# Side-chain replacements in a minibinder against a HicB family antitoxin

The target is a type II toxin-antitoxin system HicB family antitoxin from Nocardiopsis.

Target sequence: MNRVEHHYDAWCERDGRSWSIDVPDLRIHTYAHTLGEAEVMAGDAISGVLDVPLEDVRVSLHVQGADDTVSRAREARRARDLAVSREREALAGAIGALVEIGASQRDIALLLGISHQRVSQISAERSRGPGGRTPP

Starting binder sequence: NSSDKDNVIARLVTRKLLPNGDVRFSVGFKLPNGDIVAFPAVIKAKDYDPDIEEDVLLEILVEMTIEDFYDFYERKLLPR

Structure prediction before any mutation:
């Protein structure tokens, strides 16, 4: 049975030393001193308005006047995380091929410009099954 | 001279016990047009009766937040 998620955008505007928060899709307005409290207040209000458990509510915070720049920073971070994942996949592929050729882990580390520990770590994750070789 | 703010329905939206014994509430004011304005209120541990009737508690919470609601209504919700 699929869990129903209630995902809403909350738009935050600076109001003195506080935040004025708007959830336009539900016509909710709320108020908080910090953005952490804003997320809590918005989530509580949505949960109460829809009469659904709080754990079924997801809130995305947006700051008026900075949403473009914050979105660009989030996108850059996501791209970096994806690139790290792709690098790890490429290293695993290269390590696998070099192992089949008979290269030692020391030689693999030298060739790929990473630590011996890093080669070993990636090899262990790649060798989930019994396909790994033990040295004599 | 709008009567919308005089026709709001107040309700307790949430209640959370804080580590120091204080209790934080979210109080919602529902306008006739469907807008809901929620405000936090904190009752100190020494002042909070956990056996309080909810209707009585809500009256107290409304009293603590009604001026903030009217100020918000005038600043953010009134048309020109």
């Amino acid at each position: 049975m699929n869990r129903v998620e209630h995902h809403y955008d909350a738009w935050c505007e600076r109001d003195g030393r506080s935040w004025s928060i708007d959830v336009p899709d539900l016509r909710i307005h709320t108020y908080a001193h910090t953005l952490g409290e804003a997320e809590v207040m918005a989530g509580d209000a949505i949960s109460g308005v829809l009469d659904v458990p709080l754990e079924d509510v997801r809130v995305s915070l947006h700051v008026q006047g900075a949403d473009d720049t914050v979105s660009r920073a989030r996108e850059a971070r996501r791209a970096r995380d994806l690139a790290v994942s792709r690098e790890r996949e490429a290293l695993a592929g290269a390590i696998g091929a070099l192992v089949e050729i008979g290269a030692s882990q020391r030689d693999i580390a030298l060739l790929l410009g990473i630590s011996h520990q890093r080669v070993s770590q990636i090899s262990a994750e790649r060798s989930r099954g019994p396909g790994g070789r033990t040295p004599p | 001279n709008s009567s919308d703010k005089d026709n709001v329905i107040a309700r307790l939206v949430t209640r959370k016990l804080l580590p120091n014994g204080d209790v934080r509430f979210s109080v919602g004011f529902k306008l006739p047009n469907g807008d809901i304005v929620a405000f936090p209120a904190v009752i100190k541990a020494k002042d909070y009766d956990p056996d309080i009737e909810e209707d009585v508690l809500l009256e107290i919470l409304v009293e603590m937040t009604i001026e903030d609601f009217y100020d918000f209504y005038e600043r953010k919700l009134l048309p020109r």

All structures and binding outcomes here are computed predictions, and none has been checked by experiment.

## 1. Gly34 to Tyr

The starting design is the first baseline. Its Gly34, on strand 3, grazes target Leu26 and Arg27 and is replaced with Tyr. The variant scores below the baseline and is dropped. Its modelled pose is too uncertain to assign new contacts, so crowding by the large ring is only a possible explanation.

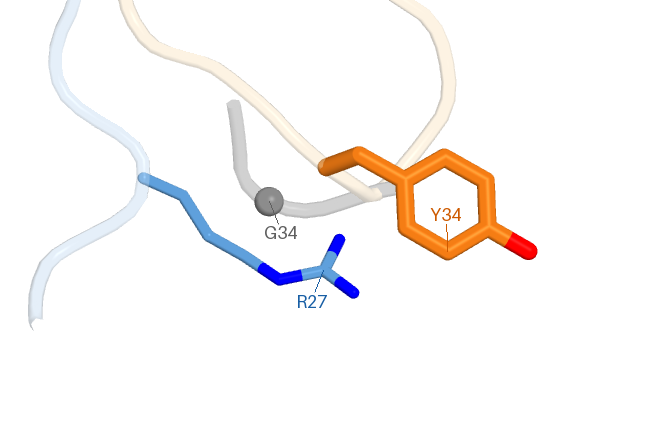
Binder Gly34 to Tyr beside target Arg27, with the old residue in gray, the new one in orange and the target in blue. Throughout, dashed lines are the polar contacts of just the one model drawn; the discussion ignores those that don't recur across predictions.

## 2. Gly34 to Ala

The same binder glycine, at the fringe of target Leu26 and Arg27, becomes Ala. Predicted binding is about the same, and Gly stays. Ala34 only brushes target Arg27, suggesting that a methyl group fits here but has little to pack against.

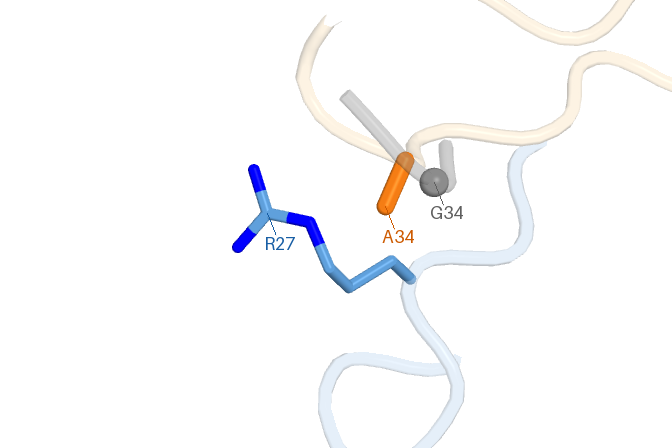
Binder Gly34 to Ala, shown with target Arg27.

## 3. Phe39 to Val

Binder Phe39, on strand 3, makes only glancing contact with target Tyr31 and Met41. Replacing it with Val is predicted to boost binding greatly, and this variant becomes the baseline.

Val39 packs against target Tyr31, and binder Pro40 now does too. Binder Arg75 gains packing on target Asp15, while binder Val37 loses its contact with target His29. The compact, branched valine suits a strand and probably lets the surfaces settle together where the phenyl ring holds them apart.

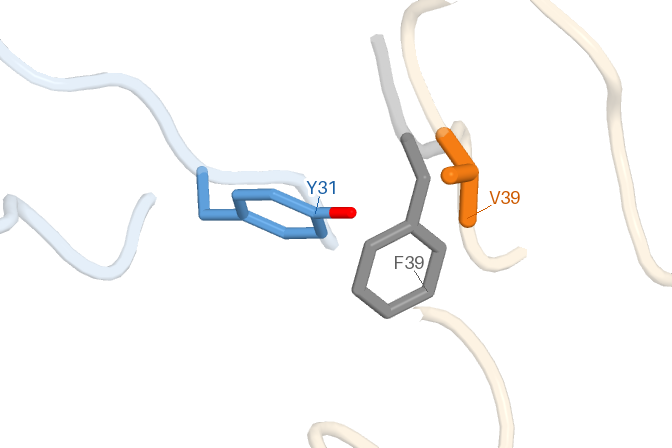
Binder Phe39 to Val next to target Tyr31.

## 4. Ala38 to Tyr

This step puts Tyr in place of binder Ala38, whose backbone in strand 3 hydrogen-bonds to target His29 and Thr30. The result scores below the baseline, so Ala stays.

Tyr38 keeps those bonds and adds packing on target Ile28, Ala45 and Val49, while binder Arg75 loses its packing on target Asp15. The added contacts do not explain the decline, though fitting a large ring beside the paired strands may strain the interface.

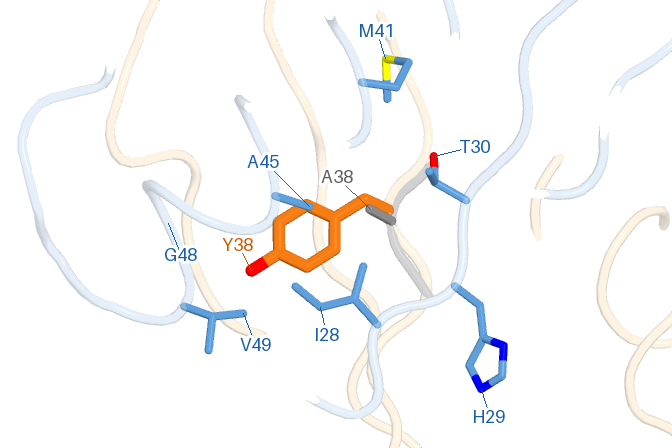
Binder Ala38 to Tyr among target Ile28, His29, Thr30, Met41, Ala45, Gly48 and Val49.

## 5. Phe72 to Ile

On the binder's helix, Phe72 rests against target His29 and Tyr31. Its replacement with Ile is predicted to diminish binding and is not kept.

Ile72 reaches only Tyr31, and binder Val39 and Pro40 both lose their packing on that target residue. The broad phenyl ring seems to span the two target rings and support the packing nearby in a way that Ile cannot.

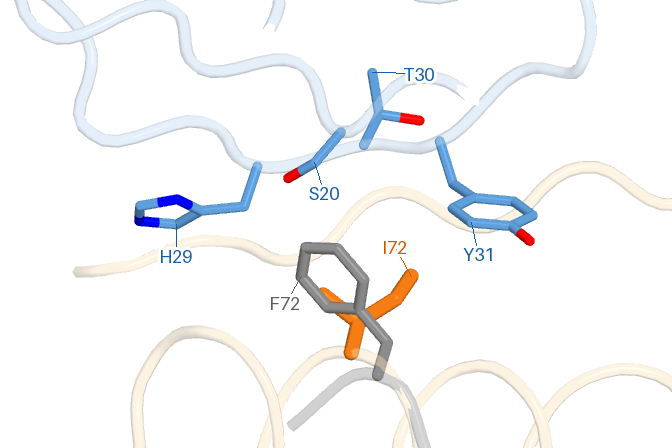
Binder Phe72 to Ile, with target Ser20, His29, Thr30 and Tyr31.

## 6. Arg24 to Phe

Binder Arg24, on strand 2, forms a salt bridge with target Asp44 and is changed to Phe. The variant scores above the baseline and takes its place.

Phe24 gives up the salt bridge and packs on target Met41. On binder strand 1, Val13 gains packing on target Ala45, while Arg11 and Thr14 gain hydrogen bonds to the target backbone at Gly48 and Asp44, respectively. Nonpolar contact with methionine may seat the sheet against the target helix better than the charge pair does.

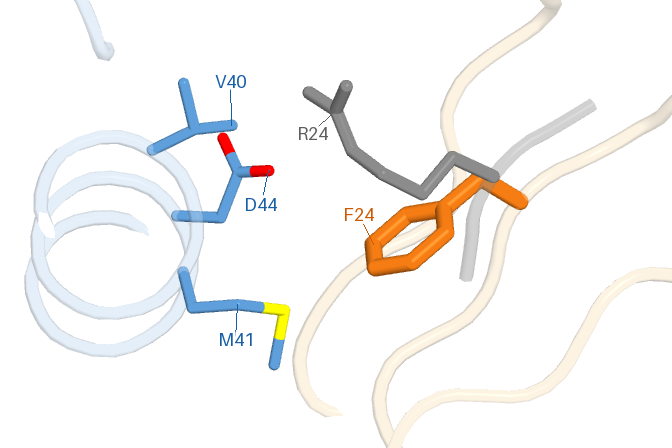
Binder Arg24 to Phe near target Val40, Met41 and Asp44.

## 7. Val39 to Lys

Lys replaces binder Val39, the strand 3 residue packed against target Tyr31. This design scores far below the baseline, and Val is retained.

Lys39 hardly reaches Tyr31, and binder Lys76 loses its hydrogen bond and packing with target Ser20. A long, charged side chain probably fits poorly in this close space and is costly to shield from water.

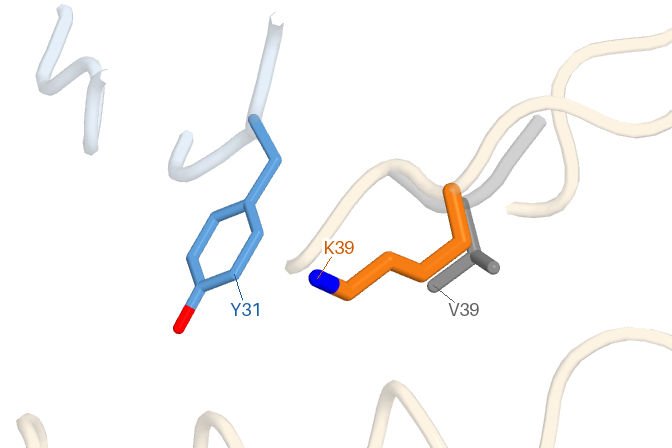
Binder Val39 to Lys beside target Tyr31.

## 8. Ser26 to Ile

Binder Ser26, on strand 2, just skims target Met41. Changing it to Ile is predicted to boost binding, and the replacement joins Val39 and Phe24 in the baseline.

Ile26 packs on target Met41, Asp44 and Ala45. Binder Val13 gains contact with target Val49, although binder Arg11 loses its hydrogen bond to target Gly48. The larger nonpolar side chain likely fills space against the target helix that serine leaves open.

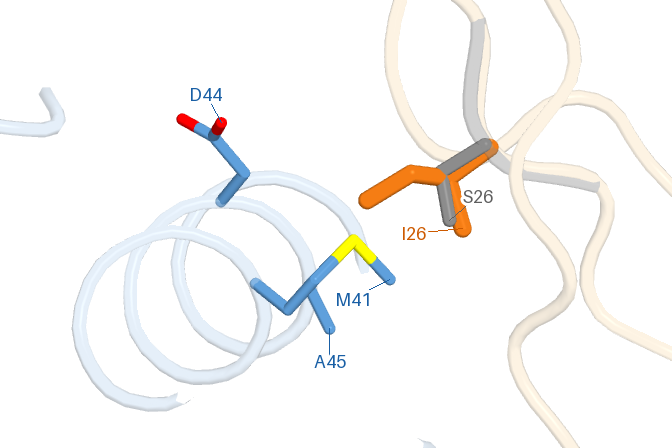
Binder Ser26 to Ile, with target Met41, Asp44 and Ala45.

## 9. Thr14 to Lys

On binder strand 1, Thr14 packs on target Asp44 and hydrogen-bonds to its backbone. With Lys in its place, the design scores about level with the baseline, which keeps Thr.

Lys14 retains the packing, forms a salt bridge with Asp44 and hydrogen-bonds to target Ser47. These gains may be offset by the loss of the backbone bond and of binder Val13's packing on target Ala45.

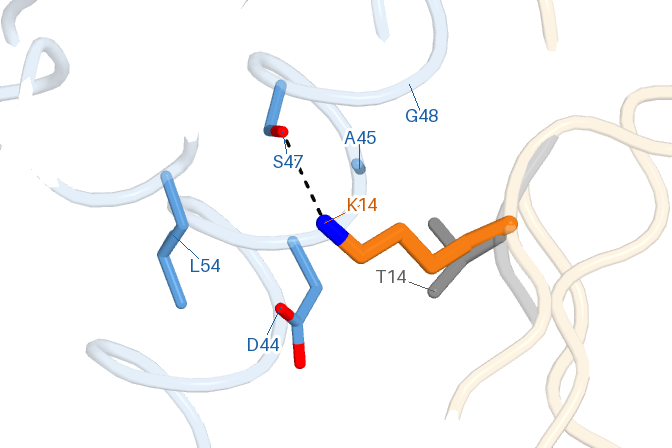
Binder Thr14 to Lys among target Asp44, Ala45, Ser47, Gly48 and Leu54.

## 10. Val39 to Ala

This step trims binder Val39, which lies against target Tyr31, to Ala. Predicted binding hardly moves, and Val remains.

Ala39 still packs on Tyr31, though binder Arg75 loses packing on target Asp15. Together with the Phe and Lys variants, this suggests that the position needs a small nonpolar side chain, with branching optional.

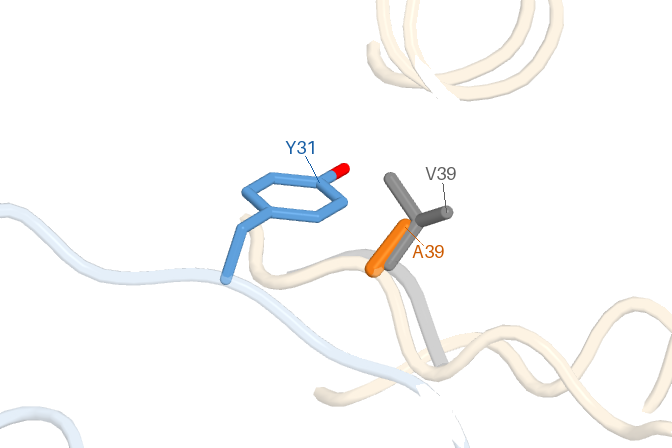
Binder Val39 to Ala, shown with target Tyr31.

## 11. Thr14 to Arg

Arg replaces binder Thr14, which contacts target Asp44 through packing and a hydrogen bond. The variant scores on a par with the baseline and is not carried forward.

Arg14 packs on Asp44 and trades the hydrogen bond for a salt bridge, while binder Val13 again loses contact with target Ala45. As with Lys, the charge pair seems only to make up for what is lost.

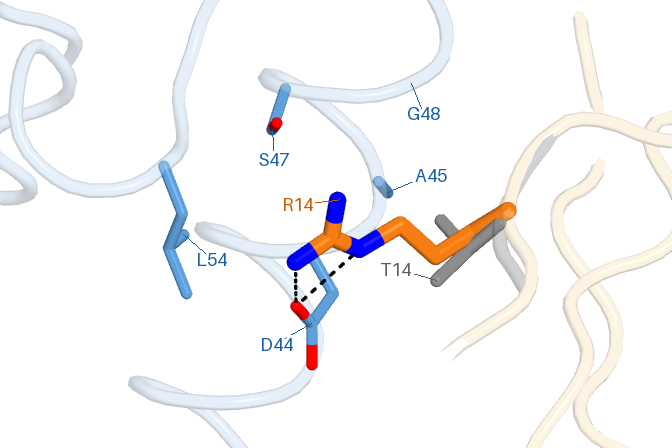
Binder Thr14 to Arg near target Asp44, Ala45, Ser47, Gly48 and Leu54.

## 12. Asp68 to His

Asp68, on the binder's helix, lightly touches target Tyr31. Its replacement with His leaves predicted binding essentially unchanged, so Asp stays.

His68 makes equally faint contact, and binder Arg75 loses packing on target Asp15. The position is probably too peripheral for either side chain to contribute much.

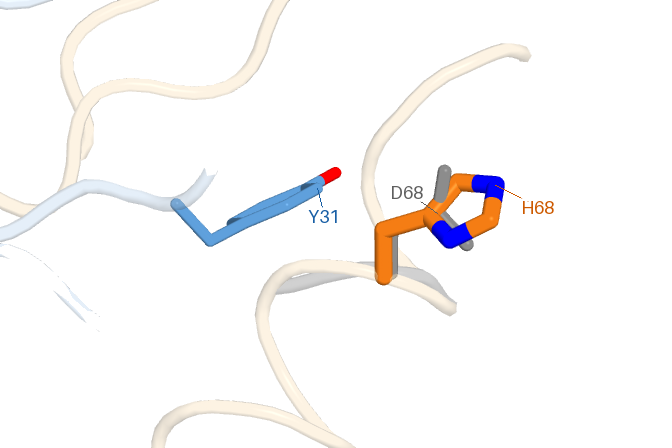
Binder Asp68 to His beside target Tyr31.

## 13. Arg75 to Gln

The binder's helix residue Arg75, which packs on target Asp15 and forms a salt bridge with it, becomes Gln. The two designs score about alike, and the baseline holds.

Gln75 hydrogen-bonds to Asp15, while binder Lys76 loses its hydrogen bond to target Ser20. A neutral polar partner appears to serve this aspartate about as well as a charged one.

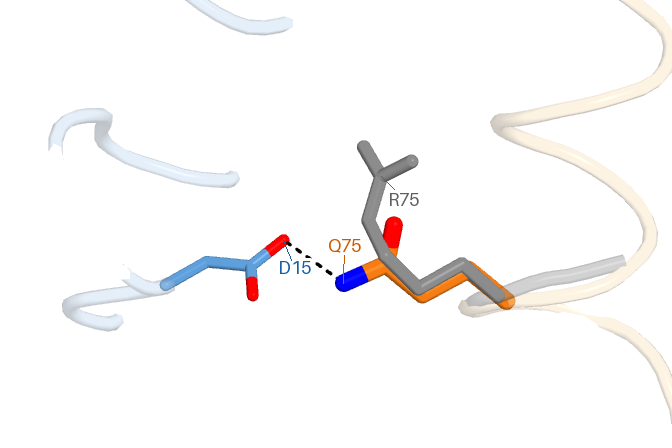
Binder Arg75 to Gln, with target Asp15.

## 14. Gly34 to Ser

Binder Gly34, which in this baseline grazes only target Arg27, is changed to Ser. No clear shift in binding is predicted, and Gly is kept. Ser34 remains at the margin of Arg27. Since Ala is also tolerated and Tyr is not, size may matter more than polarity here.

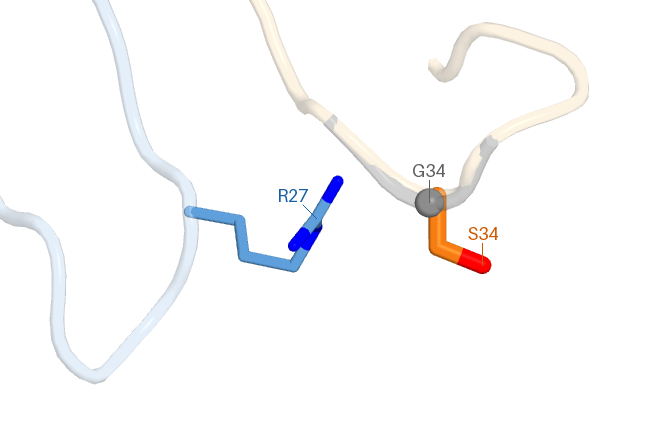
Binder Gly34 to Ser next to target Arg27.

## 15. Leu77 to Gln

Gln replaces binder Leu77, a helix residue that leans on target His29. The variant scores roughly even with the baseline and is set aside.

Gln77 has no persistent contact with the target, and binder Lys76 switches its salt bridge from target Glu13 to Asp22. The leucine contact seems dispensable, perhaps because binder Asp35 and Phe72 also cover His29.

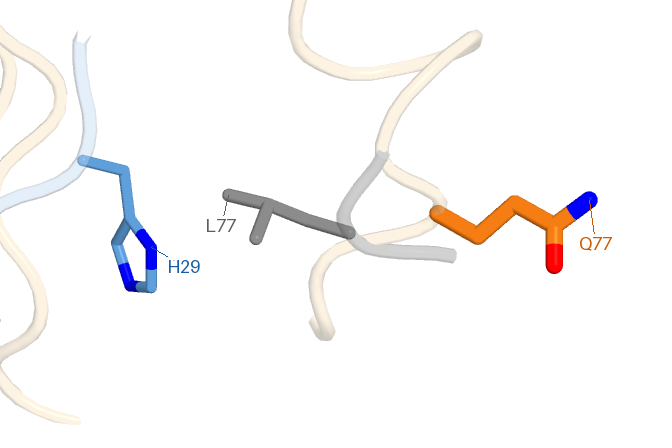
Binder Leu77 to Gln, shown with target His29.

## 16. Asn33 to Asp

Asn33 sits in a binder loop and hydrogen-bonds through its backbone to target Arg27. Changing it to Asp makes little difference to predicted binding, so Asn remains.

Asp33 keeps that bond and adds a salt bridge with Arg27. Binder Asp35 already pairs with this arginine, which may leave little to gain from another negative charge.

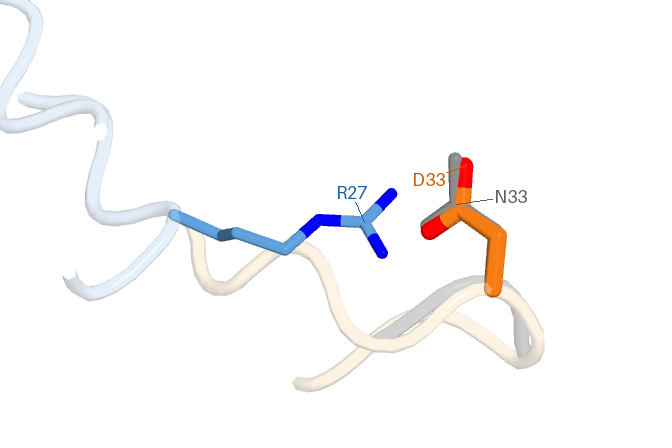
Binder Asn33 to Asp beside target Arg27.

## 17. Thr14 to His

Binder Thr14, packed on target Asp44 and bonded to its backbone, becomes His. This replacement scores about the same as the baseline and is not adopted.

His14 preserves both interactions, while binder Val13 loses packing on target Ala45. The position appears to accept varied polar side chains that can lie against Asp44.

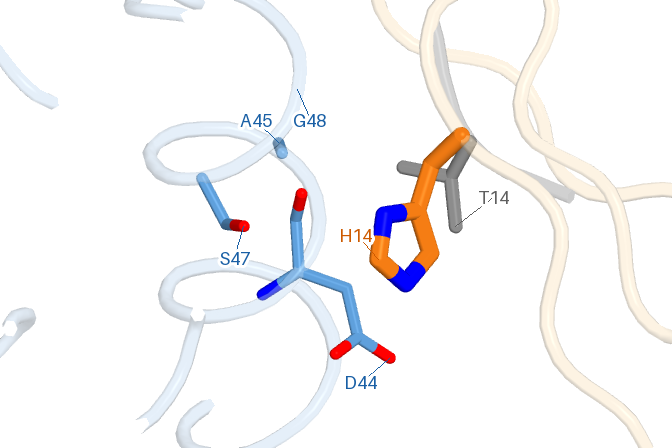
Binder Thr14 to His among target Asp44, Ala45, Ser47 and Gly48.

## 18. Leu77 to Ile

Binder Leu77, in contact with target His29, is exchanged for its isomer Ile. Predicted binding holds steady, and Leu stays.

Ile77 also packs on His29. Binder Phe72 gains packing on target Ser20, and binder Arg80 forms a salt bridge with target Asp22. The contacts do not explain why these additions bring no benefit.

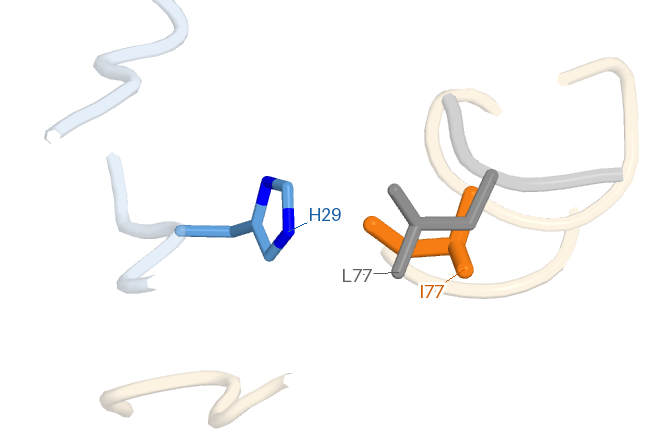
Binder Leu77 to Ile next to target His29.

## The resulting design

The best design overall is the baseline set in step 8, which carries Arg24 to Phe, Ser26 to Ile and Phe39 to Val. It scores far above the starting design, and its interface is predicted with confidence.

Final binder sequence: NSSDKDNVIARLVTRKLLPNGDVFFIVGFKLPNGDIVAVPAVIKAKDYDPDIEEDVLLEILVEMTIEDFYDFYERKLLPR

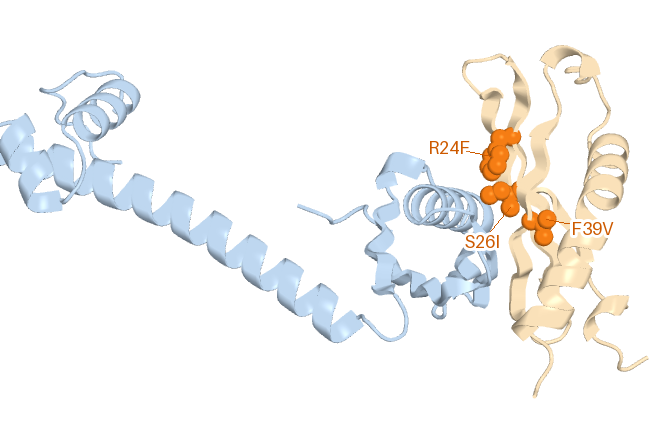
The whole final complex, with the target in pale blue, the binder in pale orange and the side chains that differ from the start as orange spheres.

## What this target wants from a binder

The predictions favor a binder strand that pairs with the target's strand, with the backbone of binder Ile36 and Ala38 bonding to target Arg27, His29 and Thr30. Binder Asp35 and Pro40 add side-chain contacts, though neither is varied here. Around this pairing, the preferred binder residues are a small one at 38, a small nonpolar Val or Ala at 39 against target Tyr31, and aromatic Phe at 72 across target His29 and Tyr31.

Facing the target helix, the predictions favor nonpolar side chains on binder strand 2. Ile26 covers target Met41, Asp44 and Ala45. Phe is preferred to Arg at binder position 24, although its contact with Met41 is not among those seen in the final model.

Binder positions 14, 33, 68, 75 and 77 tolerate the replacements tried, and extra salt bridges from 14 or 33 bring no predicted gain. The choices to avoid are bulky rings at binder positions 34, 38 and 39, a long charged side chain at 39, and giving up the ring at 72 for Ile.